User: What chemical problem does this site on ribosome-binding factor A from Myxococcota pose, and what does a minibinder bring to it?

Target: MREERDGGHRHLRLQELVLEELQSLLRDDITDPALVDVEIGAVVLSPDYRHARVHFSLRTPLALGHAAGNPATEAALRGSAERALTRATPFLRARLAEAIDMKRVPELRFVFDGVASSG

Starting binder: PSRYELFKAEMIANFKAIITLPDLEGYPIVARILDKYFSDYSPEEIQEIVERFASEIAKSDLASPEAIAEFKVTVENGARLYLMRRAQ

Reply: The site mixes small nonpolar side chains with charges, so a binder must fit closely without stranding polar groups. The target's P33, A34, A76 and L77 offer nonpolar surface, flanked by acidic D37 and basic R83 and R87. The binder meets them mainly with its fourth helix, helped by its second and third. All structures and mutation effects here are inferred from computer predictions, not measured.

User: What does N to R at binder position 77 do?

Reply: N77 rests against the target's P33 and A34 and hydrogen bonds to its S80. The mutation is predicted to be severely damaging. No reliable binding arrangement emerges, perhaps because arginine is too long for a space that suits a short amide.

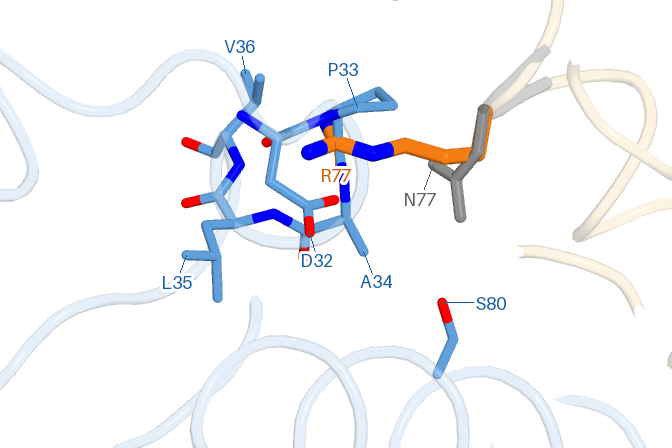
N to R at position 77, overlaid on the earlier pose near target P33, A34 and S80, with the old side chain gray, the new one orange and target residues blue. In every panel, a dashed line is a polar contact in that particular model; the description keeps to bonds found in a majority of the models.

User: And M to E at position 84?

Reply: M84 lies against the target's T31 and P33. Computed binding goes down sharply, and the binder's placement becomes uncertain. A carboxylate is probably a poor cover for the nonpolar proline ring.

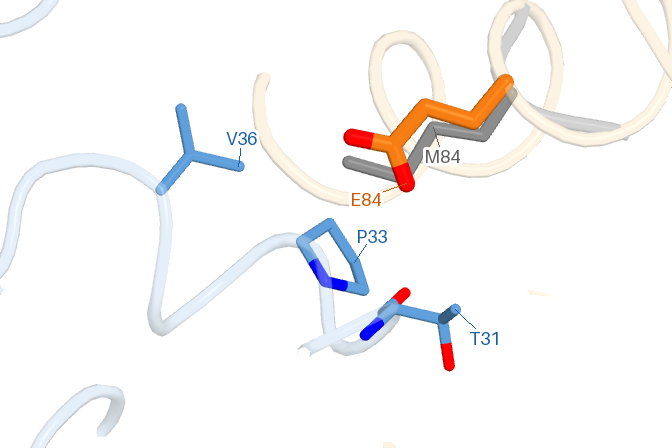
M to E at position 84, overlaid on the earlier pose beside target T31 and P33.

User: What about E to N at position 70 with V to Y at position 73?

Reply: E70 forms a salt bridge with target R83, while V73 nestles against target A76 and L77. This variant scores far below the incumbent, still the starting design, and has no dependable pose. Lost charge, added bulk or both could be responsible.

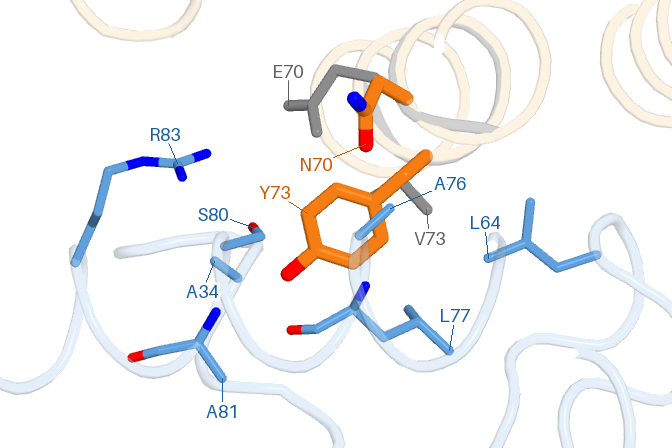
E to N at position 70 and V to Y at position 73, overlaid on the earlier pose near target A76, L77 and R83.

User: Suppose we combine E to K at position 51 and R to K at position 80?

Reply: E51 touches target A63. R80 hydrogen bonds to the target's P33 backbone, lies along its P33, V36 and P61, and pairs with its D37. Predicted affinity decreases steeply, leaving no clear pose. Lysine may not reproduce arginine's spread of hydrogen bonds, though the charge reversal at position 51 could also matter.

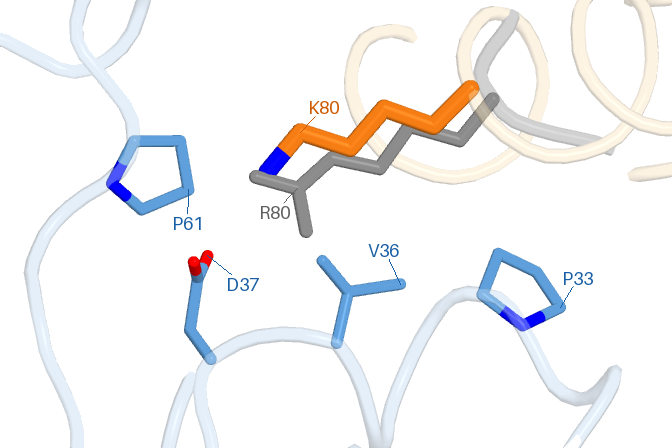
R to K at position 80, overlaid on the earlier pose near target P33 and D37.

User: How does D to S at position 23 fare?

Reply: D23 makes salt bridges with the target's R83 and R87. The variant plainly underperforms in silico. Serine hydrogen bonds to R87, but a neutral hydroxyl presumably cannot replace the charge pairing. The binder also loses the hydrogen bond from Y27 to target S80 and the contact of M84 with target P33.

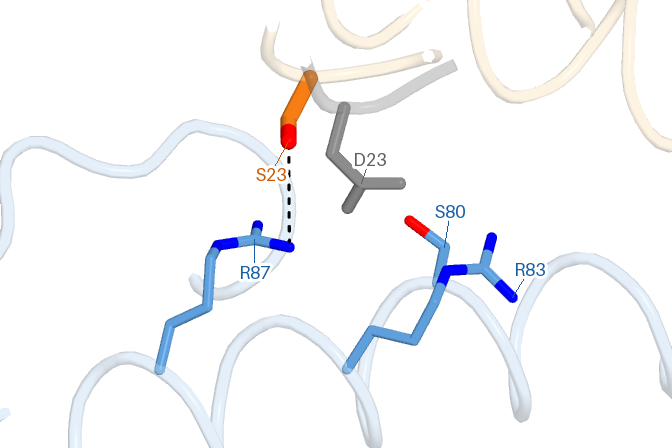
D to S at position 23, with target R83 and R87.

User: What happens with V to W at position 73?

Reply: Valine fits against the target's A76 and L77. Tryptophan is predicted to be very damaging, with no credible complex. Both are hydrophobic, so size is the likely problem, as it may have been for tyrosine.

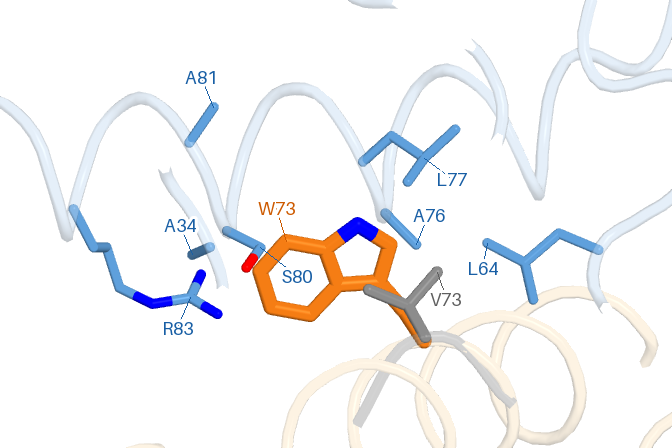
V to W at position 73, overlaid on the earlier pose near target A76 and L77.

User: And D to E at position 23 with N to W at position 77?

Reply: D23 engages target R83 and R87, and N77 meets target P33, A34 and S80. The pair scores far below the incumbent and cannot be placed reliably. Glutamate keeps the charge, making crowding by tryptophan a plausible cause, but neither mutation is isolated.

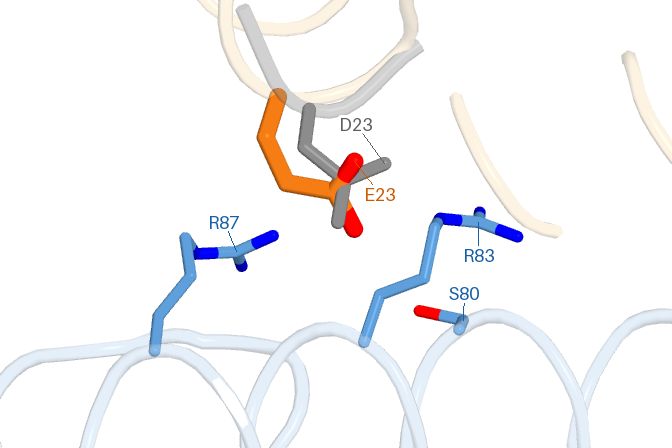
D to E at position 23, overlaid on the earlier pose near target R83 and R87.

User: What does Y to H at position 27 do?

Reply: Y27 leans on the target's P33 and hydrogen bonds to its S80. Computed binding goes down heavily, and the pose is unresolved. Histidine may be too short to do both jobs.

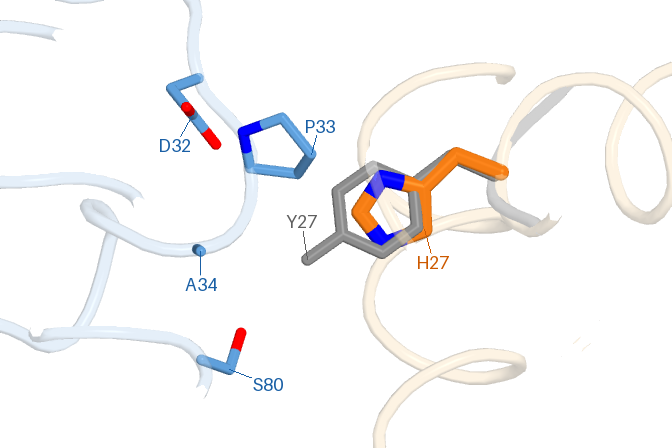
Y to H at position 27, overlaid on the earlier pose beside target P33 and S80.

User: How about E to A at position 51 with R to S at position 80?

Reply: E51 contacts target A63, and R80 spans target P33, V36, D37 and P61. The variant underperforms badly in silico, without a trustworthy pose. Serine lacks arginine's reach and charge, a likely cost, although this pair alone cannot assign the loss.

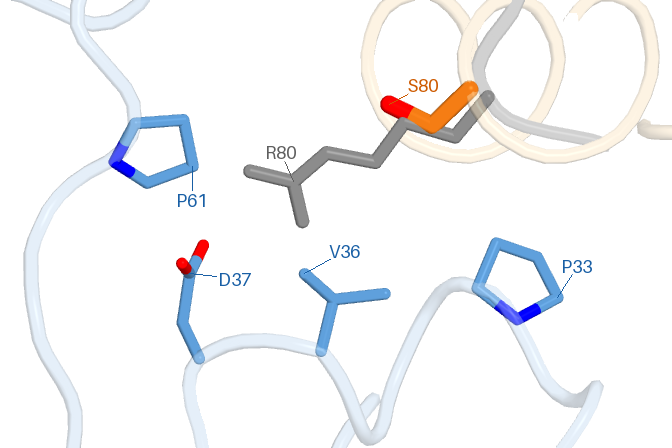
R to S at position 80, overlaid on the earlier pose near target P33, V36 and D37.

User: And R to A at position 80 with L to Q at position 81?

Reply: Both original residues touch target P33, and R80 also pairs with target D37. Predicted affinity decreases greatly, and no convincing arrangement remains. Together the mutations probably strip nonpolar cover from the proline as well as removing the salt bridge.

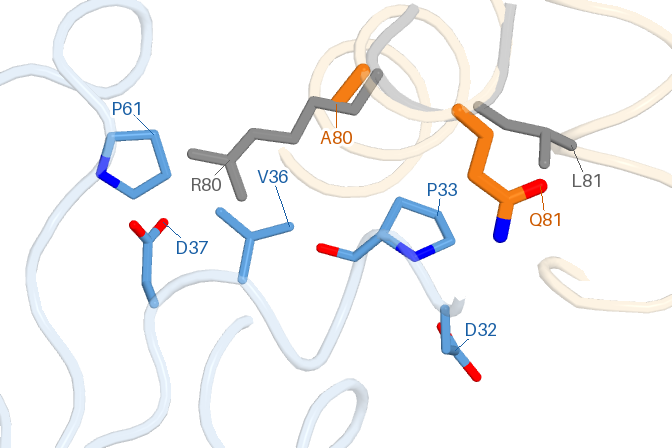
R to A at position 80 and L to Q at position 81, overlaid on the earlier pose near target P33 and D37.

User: What about R to Y at position 80 alone?

Reply: Arginine supplies packing, a backbone hydrogen bond to target P33 and a charge for target D37. Tyrosine scores far below it, with placement uncertain. This isolates the position and suggests that a large side chain is not enough without arginine's polar tip.

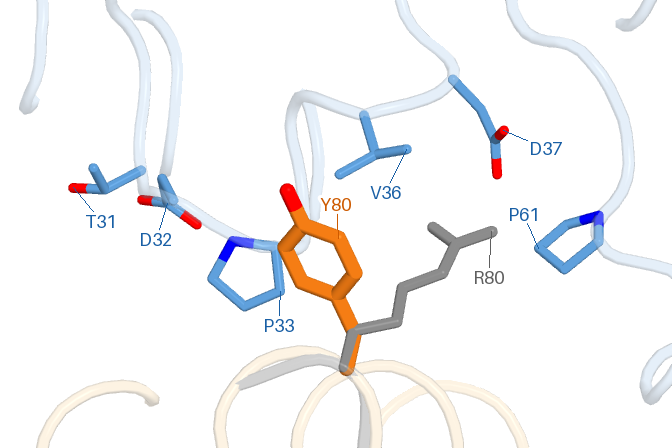
R to Y at position 80, overlaid on the earlier pose near target P33, V36 and D37.

User: What follows from A to S at position 54 with E to A at position 76?

Reply: Binder A54 grazes target A63, and E76 rests on target P61. The pair is predicted to be advantageous and becomes the incumbent. S54 still only brushes A63, the binder's new A76 meets target L64, and R80 loses contact with target P61. Removing a charge beside nonpolar residues may help, but neither mutation can be credited separately.

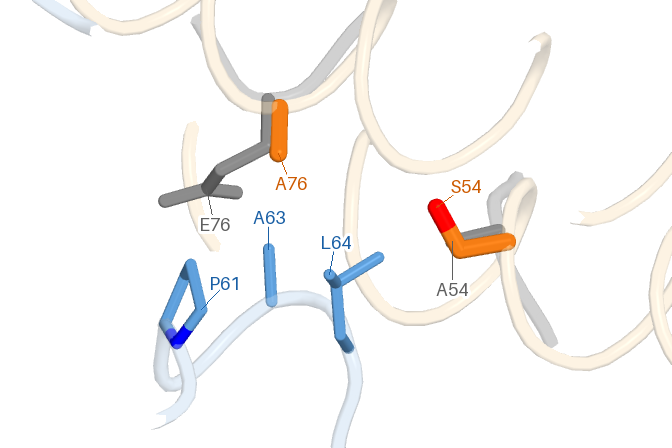
A to S at position 54 and E to A at position 76, with target P61, A63 and L64.

User: From there, what about A to V at position 69 with L to E at position 81?

Reply: A69 sits against target A72, and L81 against target P33. Computed binding goes down drastically, with no settled pose. Valine may crowd the target's helix, glutamate may suit the proline poorly, or both.

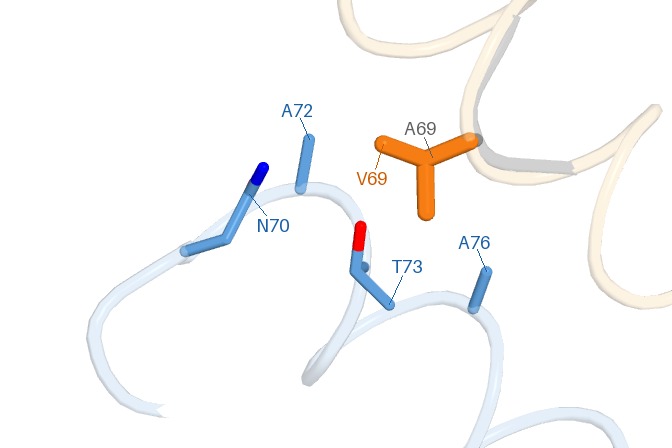
A to V at position 69, overlaid on the earlier pose near target A72, T73 and A76.

User: How does N to R at position 77 fare in this background?

Reply: N77 still joins target P33, A34 and S80. Arginine is again predicted to be severely damaging, and the complex is doubtful. The mutations carried forward do not appear to make room for it.

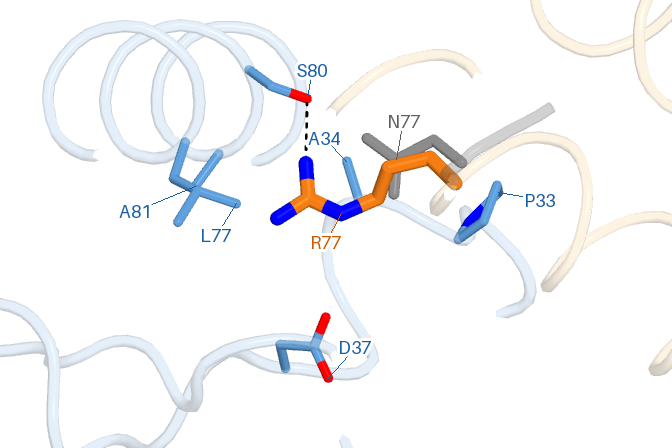
N to R at position 77, with target P33, A34 and S80.

User: And E to A at position 51 by itself?

Reply: E51 lies against target A63. The mutation is predicted to be tolerated, scoring about level with the incumbent, which stays. Alanine only skims A63, so that contact seems dispensable. This points toward position 80 as the cause when the two were changed together, though the background differs.

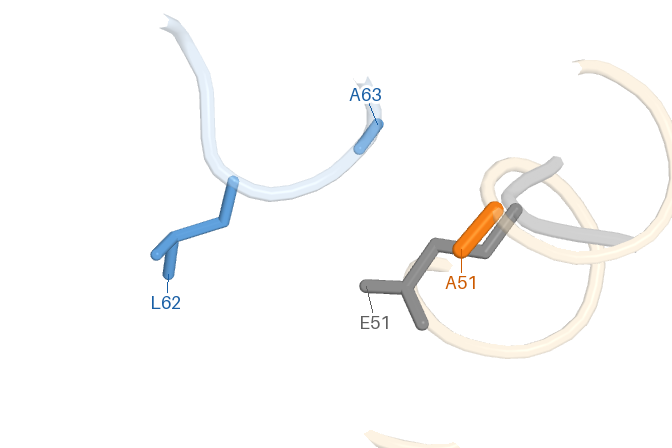
E to A at position 51, with target L62 and A63.

User: What does A to W at position 69 do?

Reply: The alanine methyl meets target A72. Predicted affinity decreases markedly. The binder shifts, and W69 finds no consistent partner. D23 stops packing against target R83 and R87, and E70 loses its salt bridge to R83. The ring probably cannot fit where the helices approach.

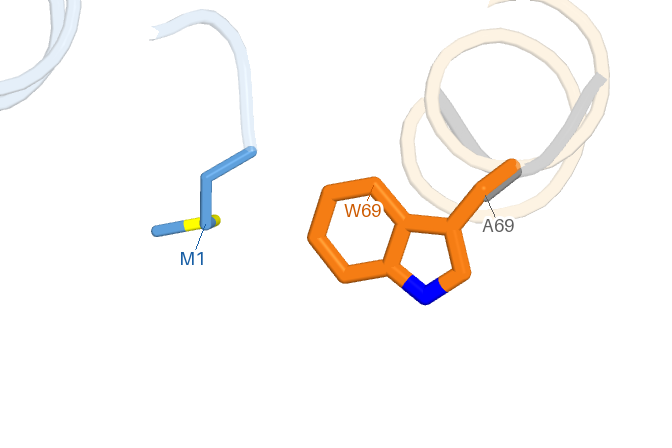
A to W at position 69, with the old binder laid onto the new pose and target M1 drawn.

User: What about R to F at position 80 with M to A at position 84?

Reply: R80 engages target P33, V36 and D37, while M84 covers target T31 and P33. The variant scores far below the incumbent and yields no reliable pose. Phenylalanine cannot form a salt bridge and alanine offers less surface, so either may contribute.

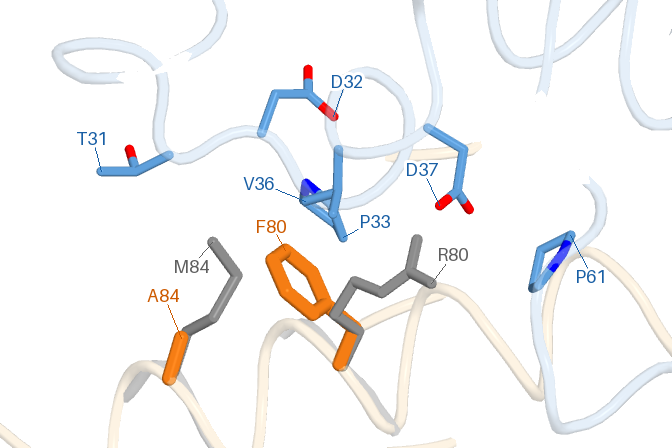
R to F at position 80 and M to A at position 84, overlaid on the earlier pose near target T31, P33 and D37.

User: And V to A at position 73 with N to R at position 77?

Reply: V73 contacts target A76 and L77, and N77 contacts target P33, A34 and S80. The combination underperforms severely in silico, its placement unclear. Shrinking a neighbor does not rescue arginine, and alanine's own effect remains unknown.

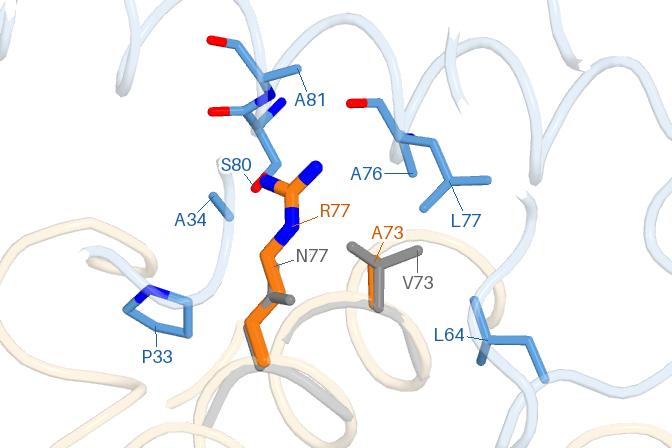
V to A at position 73 and N to R at position 77, overlaid on the earlier pose near target A34, L77 and S80.

User: What happens with A to G at position 69?

Reply: A69 abuts target A72. Computed binding goes up, and this variant becomes the incumbent. G69 lightly touches target A72, T73 and A76. Elsewhere, binder L24 gains contact with target R87, E51 with target L62, and E70 with target A76. D23 stops packing against target R83, and E70 gives up its salt bridge there. Losing the methyl may let the helices settle closer, consistent with the poor showing of larger residues here.

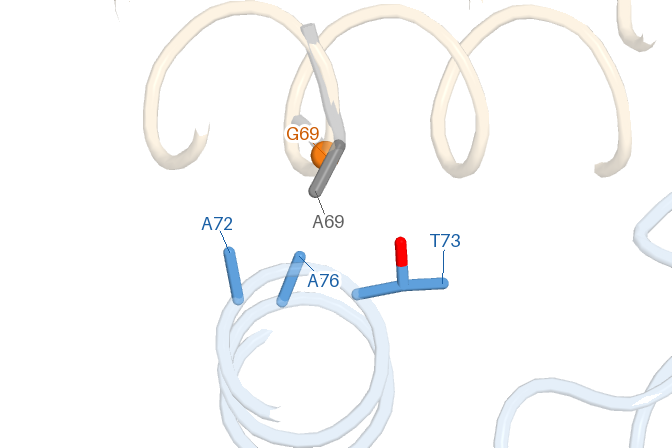
A to G at position 69, with target A72, T73 and A76.

User: Which design is best overall?

Reply: That last variant, which carries A to S at position 54, A to G at position 69 and E to A at position 76. It scores far above the start, with a confidently predicted interface.

Final binder: PSRYELFKAEMIANFKAIITLPDLEGYPIVARILDKYFSDYSPEEIQEIVERFSSEIAKSDLASPEAIGEFKVTVANGARLYLMRRAQ

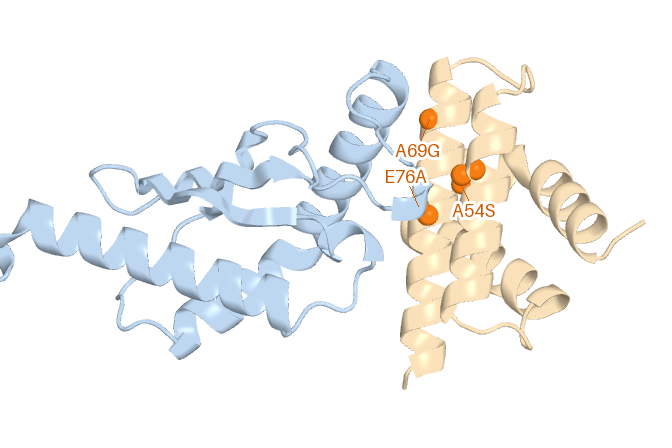
The whole final complex, with the target pale blue, the binder pale orange and side chains that differ from the start as orange spheres.

User: So what does this target want from a binder?

Reply: The predictions favor surrounding the target's P33 with binder Y27, N77, R80, L81 and M84. Tyrosine and the compact asparagine also hydrogen bond to target S80, arginine reaches target D37, and leucine and methionine supply nonpolar cover. Binder D23 suits the target's R83 and R87, and a modest hydrophobe, V73, fits its A76 and L77.

Glycine is favored at binder position 69, and alanine at 76 in company with serine at 54. Position 51 accepts alanine, and the salt bridge from binder E70 appears expendable. The predictions argue against bulk at binder positions 69, 73 and 77, acids at 84 and possibly 81, removing the charge at 23, and replacing Y27 or R80.